# Fitting a helical minibinder to a CheW-like domain

The starting design is a 68-residue minibinder that rests its first and third helices against a bacterial CheW-like domain-containing protein. All structures and binding effects described here come from computation, not from measurement.

The target sequence: MEVLTFYLEEEPYGIDVRNIVEIVEKLEPVKVPLSPPYVEGIANLRGEIVPIVNLKKRFGAKKSGGQSIVVIILHKGEKVGIMIDRISGIQNVQETELKKPTRRLKKLIPPEFLAGVFSVGKTRYLLLDIDKILEEKGG

The starting binder sequence: QTLLQALRRIIADLTKEKKKYDAVFGGYSNEELDEQAEKLAGSELGELFRTSAQMQRDHKAIMAVMNQ

Computed backbone of the complex, before any changes:
């Protein structure tokens, strides 16, 4: 699989490229009052309404910094933007190279958002389960 | 249910709540709401004016995004 690698603060993560539509830098969401705290707001991307999610807040972190890169993904037939701090690169990762996270790594983010762990050189990446991250609990 | 569907439901609820405030404060412009909120700062009535003004701004910003 091809994986987009990126950082949230000092921590390196990955997501599967197959769900990525595009990457944008100057997307300023409009806040929707009473939305989940990890939702920064909505934006209009060339006529489409796109919710914008702050991954740091989704993981339970406090307020993130100002400027962010937004990765637009397709989830259940709809576009969603994911705010990240910076892109690291694109890596080809075989599923046999994915390892289960250690107990220590499971403490970095909610374990249900982890799809696996892989390494490139000395850097260990947490592969995210985007479907779990974007899952809305019913009702 | 997708995240967008959930947000659209929240926006509908916000619009419904705004209509309740408009039943009381709909005769005021945003500038008038702000003036009353400042004049009556610290009172319960002043807070209602401030809330109404904020709801008007939020609604306008959301509709501008949705109606582009």
């Amino acid at each position: 699989m091809e994986v987009l690698t990126f950082y949230l603060e000092e921590e390196p993560y990955g997501i599967d490229v197959r769900n990525i539509v595009e990457i944008v830098e100057k997307l300023e969401p409009v806040k929707v009052p009473l939305s989940p705290p990890y939702v920064e707001g909505i934006a209009n991307l060339r006529g489409e309404i796109v919710p914008i999610v702050n991954l740091k807040k989704r993981f339970g972190a406090k307020k993130s910094g100002g400027q962010s890169i937004v990765v637009i993904i397709l989830h259940k037939g709809e576009k969603v933007g994911i705010m990240i701090d910076r892109i690291s690169g694109i890596q080809n990762v075989q599923e046999t190279e994915l390892k289960k996270p250690t107990r220590r790594l499971k403490k970095l983010i909610p374990p249900e958002f982890l799809a696996g762990v892989f390494s490139v050189g000395k850097t260990r990446y947490l592969l995210l389960d985007i479907d779990k991250i974007l899952e809305e609990k019913g009702g | 249910q997708t995240l967008l569907q959930a947000l659209r439901r929240i926006i509908a609820d916000l619009t419904k709540e705004k209509k309740k405030y408009d039943a009381v404060f709909g005769g005021y412009s945003n500038e008038e709401l702000d003036e009353q909120a400042e004049k009556l700062a610290g009172s319960e009535l002043g807070e209602l004016f401030r809330t109404s003004a904020q709801m008007q701004r939020d609604h306008k910003a959301i509709m501008a995004v949705m109606n582009q």

On binder helix 1, L3, L4 and L7 gather around target P51, while I10, I11 and L14 follow the target loop from V32 to S35. Just before the helix, binder T2 hydrogen-bonds to target E78. On helix 3, D58 meets target P33, and V65 sits among target V30, I42, A43 and N44.

Each trial makes substitutions in the template, meaning the best design so far, and is judged against it.

## Helix 1 and the target loop

Is A6F with K18Y an upgrade? Yes, a predicted upgrade. Binder A6 only grazes target E136, whereas the phenylalanine ring lies against both E136 and P36. Position 18 has no lasting target contact before or after, so the added packing at position 6 is the likelier cause, though the two substitutions are not tested separately. Both enter the template.

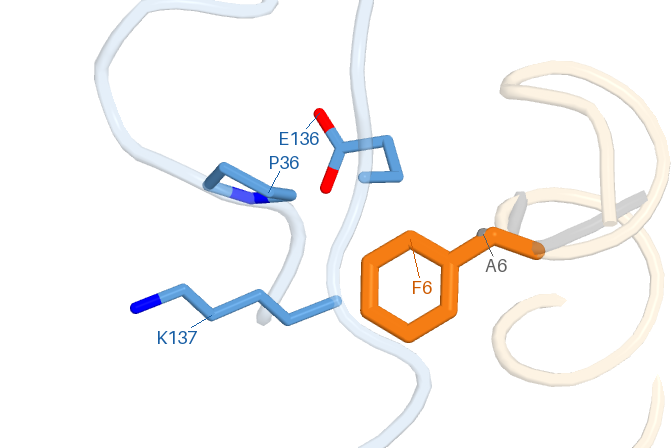
A6F beside target P36, E136 and K137, with the old side chain in gray, the new one in orange and target residues in blue. The close-ups each come from a single predicted structure, whose polar contacts are dashed; the description keeps to bonds found in a majority of the models.

Is the R9K, I10L and L48K variant predicted to strengthen or weaken binding? It is predicted to strengthen it. Binder L10 keeps isoleucine's contacts with target L34 and S35 and adds V32, while positions 9 and 48 stay off the interface. Leucine branches farther from the backbone and generally favors helices, which may help here. Elsewhere, binder Q1 gains target G139, and binder L14 loses target L34. All three substitutions are carried forward.

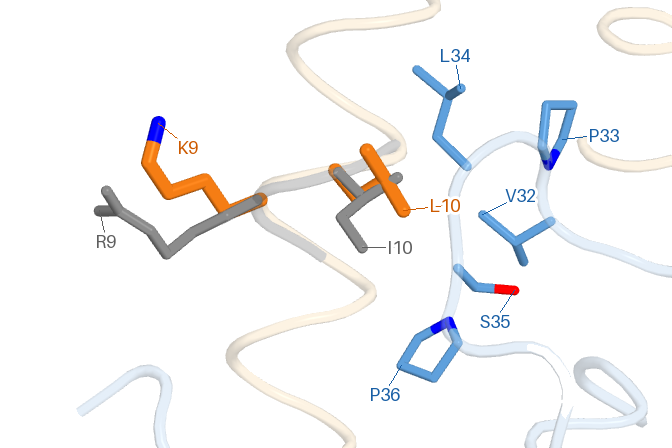
I10L and R9K beside the target loop from V32 to P36.

Do T2N, L3V and L10M together raise, lower or preserve predicted binding? They lower it sharply. In the template, binder T2 hydrogen-bonds to target E78, L3 covers target V39 and P51, and L10 lies along the loop. The variant cannot be placed reliably on the target, so no new contacts are available to explain the loss. The template stands.

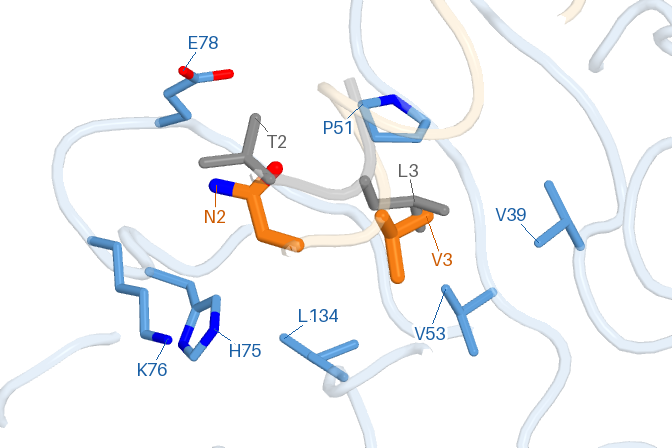
L3V and T2N near target V39, P51, K76 and E78.

Should L10M with L14N go into an affinity-maturation round? No, the pair is expected to undermine binding. Methionine keeps target L34 and S35 but loses V32. Asparagine still meets target P33, though it now offers a polar amide to a nonpolar ring. Either change could loosen the fit along this loop.

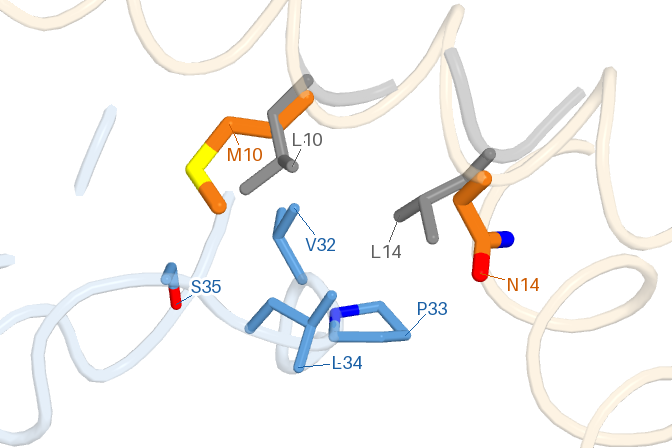
L10M and L14N beside target V32, P33, L34 and S35.

Would L7M with L10Y be an upgrade? No, the prediction is a large downgrade. Binder M7 keeps target V39 and spreads to V32, S35 and I42, but leaves P51. Binder Y10 trades target V32 for P36. Touching more residues need not mean fitting better, and the longer side chains may disturb how the helix sits.

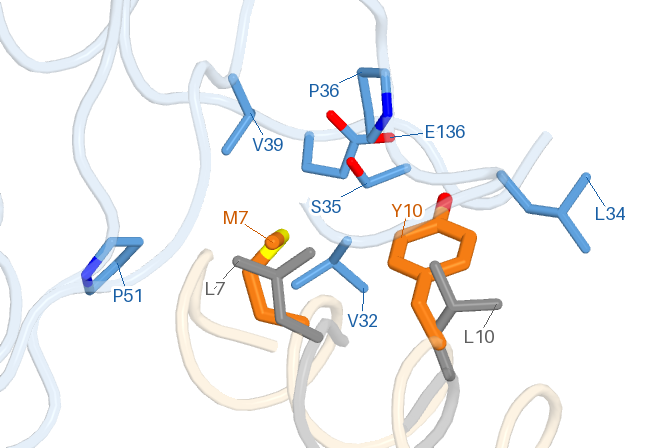
L10Y and L7M among target V32, L34, S35, P36, V39 and P51.

Are L14F, Y18K and S52A predicted to strengthen or weaken binding? Neither; predicted binding stays about the same. Phenylalanine meets target P33 as leucine does, and positions 18 and 52 remain without stable contacts. Binder L7 and A61 gain packing while T2, L3 and L10 each lose some, perhaps an even trade. The template is unchanged.

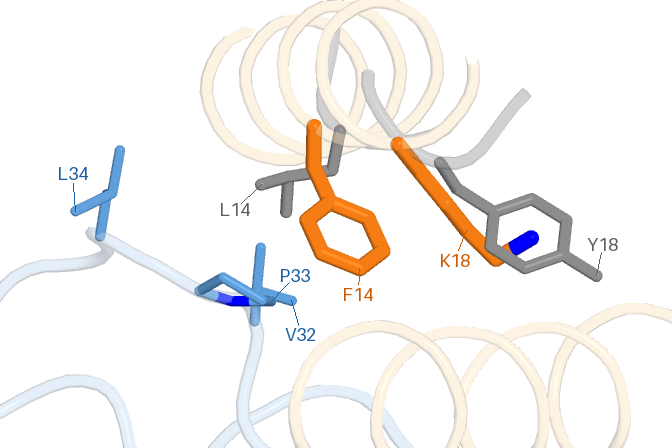
L14F and Y18K, shown with target V32, P33 and L34.

## The face shared by helices 1 and 3

Does combining L7F, I62E and M66D raise, lower or preserve modelled binding? It lowers it greatly, and the variant has no dependable placement. In the template, binder L7 rests on target V39 and P51, binder M66 on target I42 and I49, and binder I62 skims the loop. A bulky ring and two acidic groups plausibly suit this largely nonpolar surface poorly.

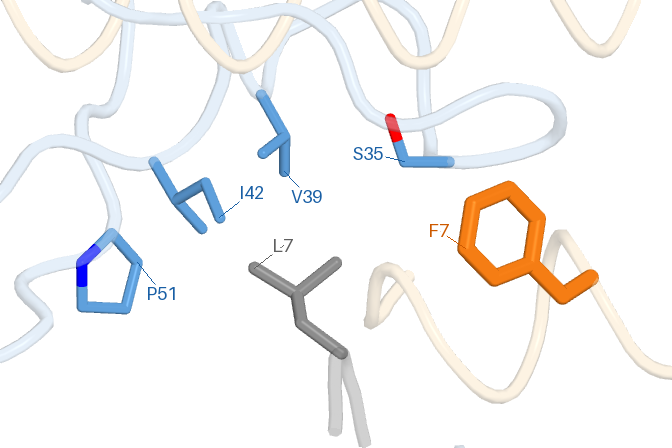
L7F, with the variant laid onto the earlier design's pose, near target S35, V39, I42 and P51.

Do R8Y, L10G and Q68R belong in an affinity-maturation round? No, they are predicted to undermine binding severely. Position 8 still only brushes target I49, and position 68 still meets target N44. Glycine, however, gives up all of L10's packing and tends to destabilize helices, making it the main suspect. Binder M66 also loses target I49.

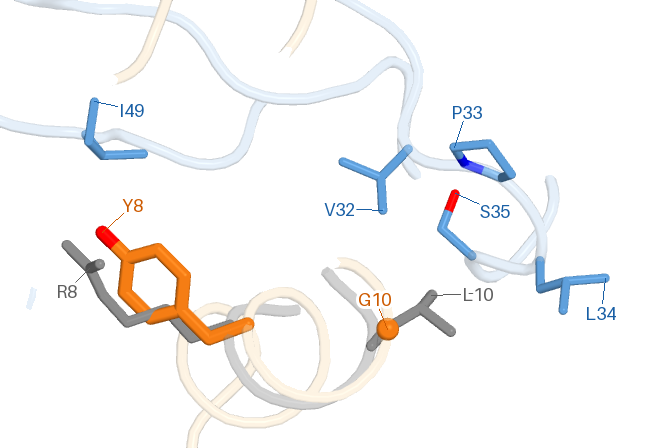
L10G and R8Y with target V32, P33, L34, S35 and I49.

Is the combination of R8K, L10R and R57K an upgrade? No, a computed downgrade. Binder R10 keeps target V32 and L34 and hydrogen-bonds to the L34 backbone, but loses S35. Neither new lysine holds a target contact. The added hydrogen bond may not repay the cost of bringing a charge against nonpolar side chains.

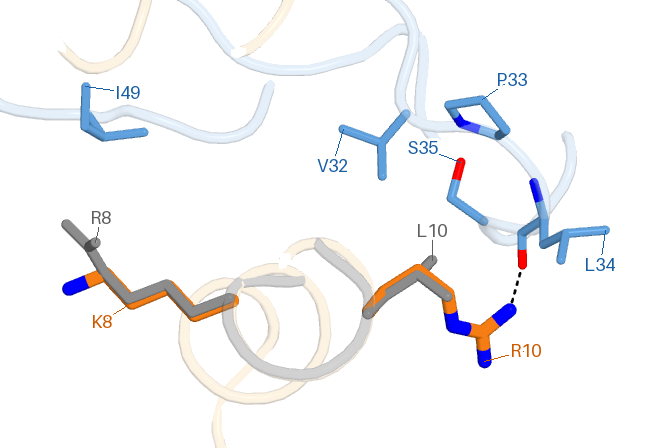
L10R and R8K near target V32, L34, S35 and I49.

Are Q1H, F6W and V65K expected to strengthen or weaken binding? They are expected to weaken it. Binder H1 and W6 keep their predecessors' contacts with target G139 and P36, respectively. Binder K65 retains the backbone hydrogen bond to target N44 and adds a bond to the backbone of target E28, yet loses its packing against N44. Compact valine may fill this site better than long, charged lysine.

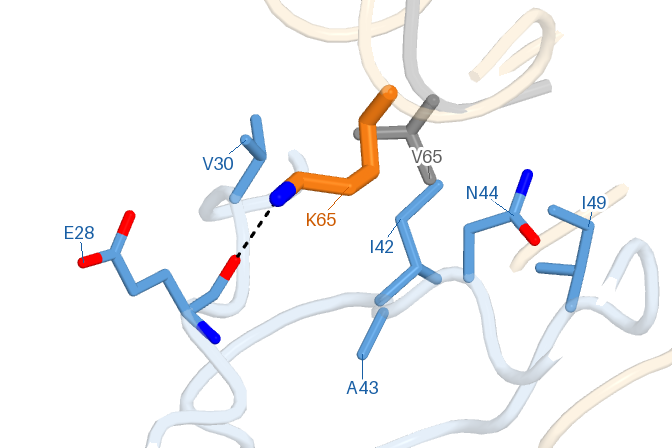
V65K among target E28, V30, I42, A43 and N44.

Does L3I with F6Q raise, lower or preserve predicted binding? It preserves it. Binder I3 stays on target P51 and exchanges V39 for L134. Binder Q6 leaves target P36 and only skims E136. The ring at position 6 therefore seems dispensable, at least alongside I3. Neither substitution is adopted.

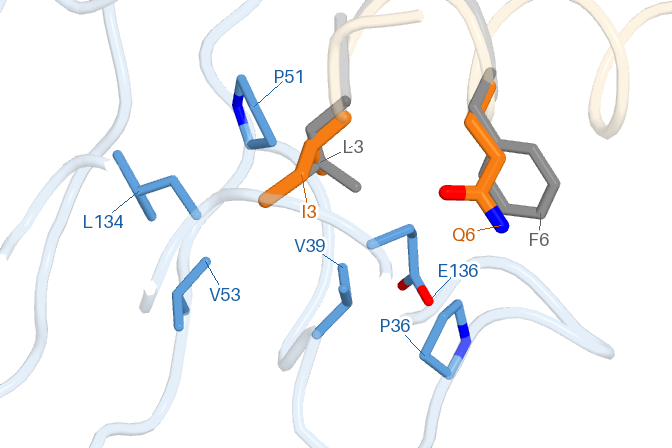
L3I and F6Q near target P36, V39, P51, L134 and E136.

Should L3F and V65E advance to affinity maturation? No, the pair is predicted to impair binding. Binder F3 adds target Y38 and V53 to the existing V39 and P51 contacts. Binder E65 gains a hydrogen bond to the backbone of target N44 but loses I42. As with lysine, partly burying a charge at position 65 may cost more than a new bond returns, although the bulk of F3 could also contribute.

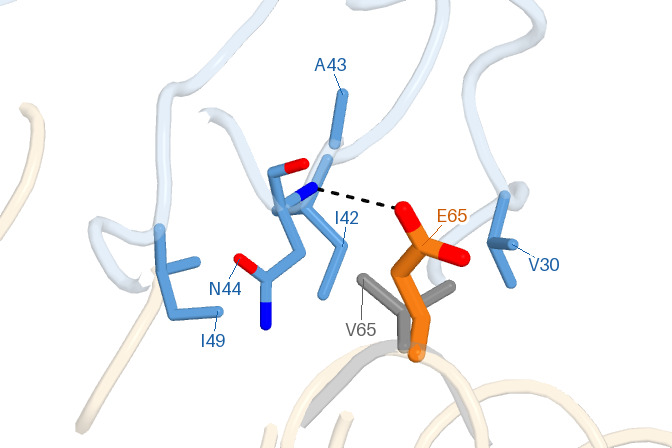
V65E among target V30, I42, A43, N44 and I49.

Do I11Y, L14F and D58Y amount to an upgrade? No, a large predicted downgrade. Binder I11 sits against target V32, which tyrosine hardly reaches. Binder F14 and Y58 both remain on target P33, but farther along, binder L3 loses target V39 and binder L7 loses target P51. Three aromatic rings around one short loop may push helix 1 out of position.

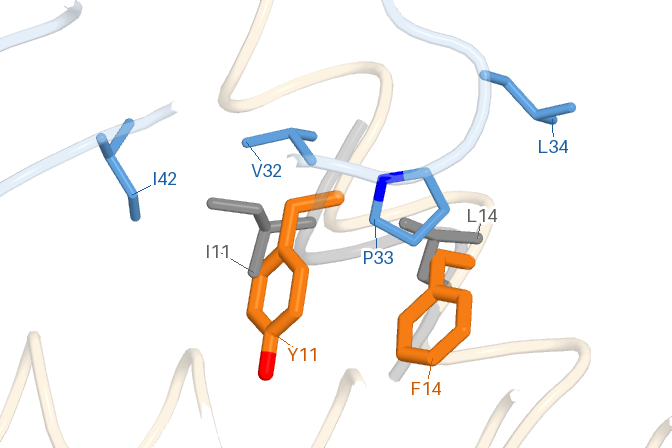
L14F and I11Y beside target V32, P33, L34 and I42.

## The amino-terminal end of the binder

Is the Q1L, L4F and F6V variant predicted to strengthen or weaken binding? It is predicted to weaken it. Binder F4 keeps target P51 and E78, V6 shifts from target P36 to E136, and L1 makes only glancing contacts. Binder T2 also stops packing against target K76 and E78, suggesting that this end of the chain sits less snugly.

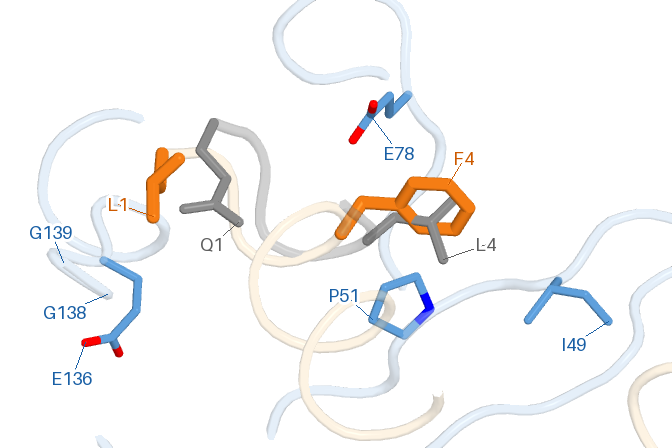
L4F and Q1L with target I49, P51, E78, E136 and G139.

Does L3V with L10K raise, lower or preserve computed binding? It lowers it steeply. Binder V3 keeps target P51 and swaps V39 for V53 and L134. Binder K10 merely grazes target V32 and L34 and loses S35. Poorer loop packing is a plausible cause, but both trials containing L3V fare very badly, so valine may share the blame.

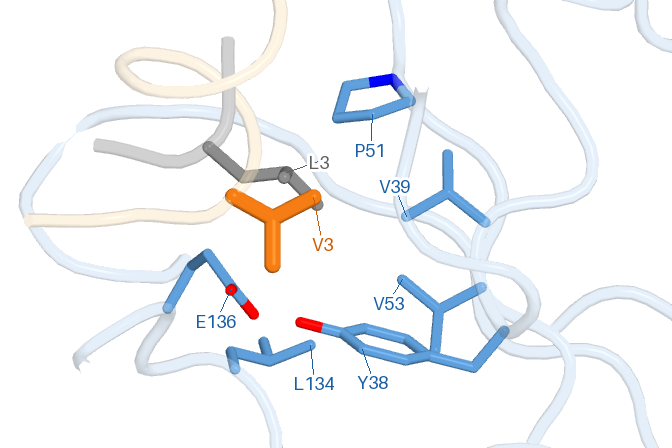
L3V among target Y38, V39, P51, V53 and L134.

Are L4F and L10P worth taking into affinity maturation? No, they are expected to undermine binding badly. Binder F4 keeps target P51 but trades E78 for I49, and binder P10 loses target V32 while retaining L34 and S35. Proline also lacks the backbone amide hydrogen that helical bonding needs, so it may distort helix 1.

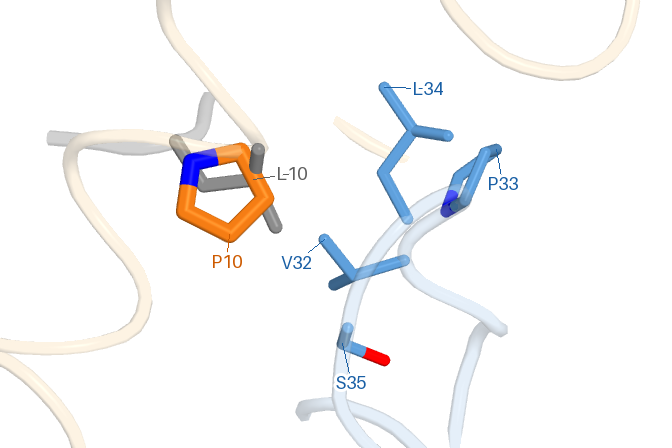
L10P beside target V32, P33, L34 and S35.

## Around target P33 and P36

Is L14F with Q56R and R57K an upgrade? Yes, a predicted upgrade. Binder F14 keeps target P33, and positions 56 and 57 make no lasting target contact. Binder L7 gains target V32 and binder A61 gains target V30, while binder Q1, L3 and L10 each shed a contact. Much the same shifts accompany L14F in its earlier, neutral combination, so the contacts do not explain the gain. All three substitutions join the template.

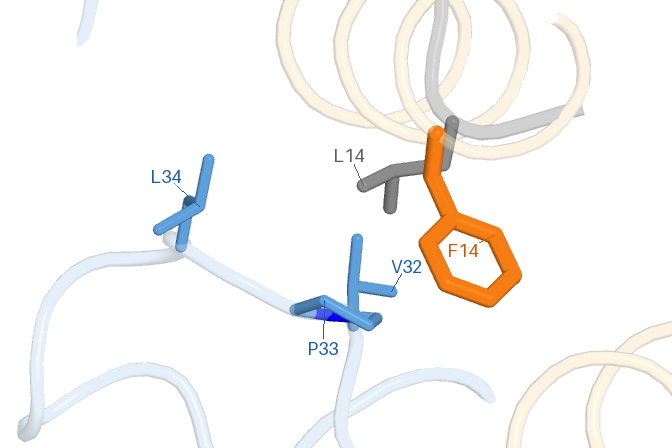
L14F beside target V32, P33 and L34.

Are F6L, D58N and A61V predicted to strengthen or weaken binding? They are predicted to weaken it. Binder L6 still meets target P36 and binder V61 still meets target V30, but N58 nearly loses the contact D58 makes with target P33. That loosening may matter, though mixed gains and losses elsewhere leave the cause uncertain. The template stays as it is.

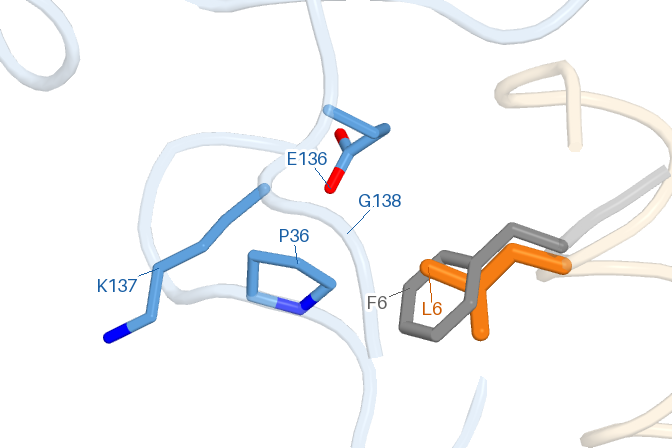
F6L near target P36, E136, K137 and G138.

## The interface as a whole

The best design carries A6F, R9K, I10L, L14F, K18Y, L48K, Q56R and R57K. It is predicted to bind far better than the starting design, and its interface is modelled with confidence.

Its sequence: QTLLQFLRKLIADFTKEYKKYDAVFGGYSNEELDEQAEKLAGSELGEKFRTSAQMRKDHKAIMAVMNQ

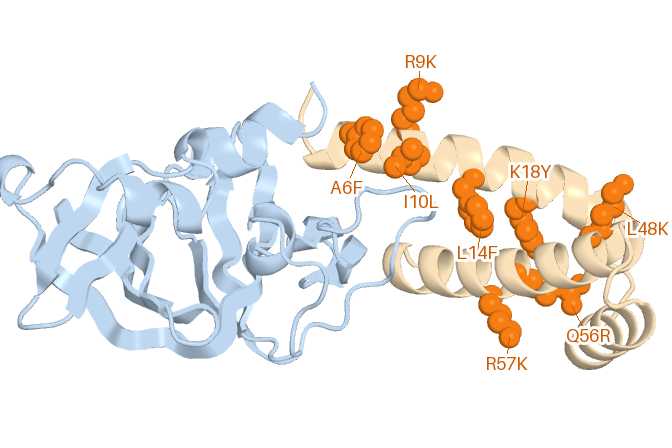
The final complex, with the target in pale blue, the binder in pale orange and side chains that differ from the start as orange spheres.

The predictions favor a binder with medium-sized nonpolar side chains along helix 1: L3, L4 and L7 around target P51, and L10 and I11 against target V32. Because substitutions always come in groups, each preference is an inference. The most consistent is leucine at position 10, the only residue tried there that packs against both target V32 and S35. Every variant replacing it fares worse.

Aromatic rings are accommodated at binder positions 6 and 14, against target P36 and P33, though neither is shown to be essential. The favored design also keeps binder T2 hydrogen-bonded to target E78. On helix 3, it keeps D58 beside target P33, small A61 on target V30, nonpolar M66 on target I49, and compact, uncharged V65 with its backbone hydrogen bond to target N44.

The predictions disfavor combinations that put charges at binder positions 10, 62, 65 or 66, glycine or proline at 10, valine at 3, or aromatic bulk at 3, 4, 7, 10 or 11. On this surface, they favor a close nonpolar fit over extra hydrogen bonds from charged side chains.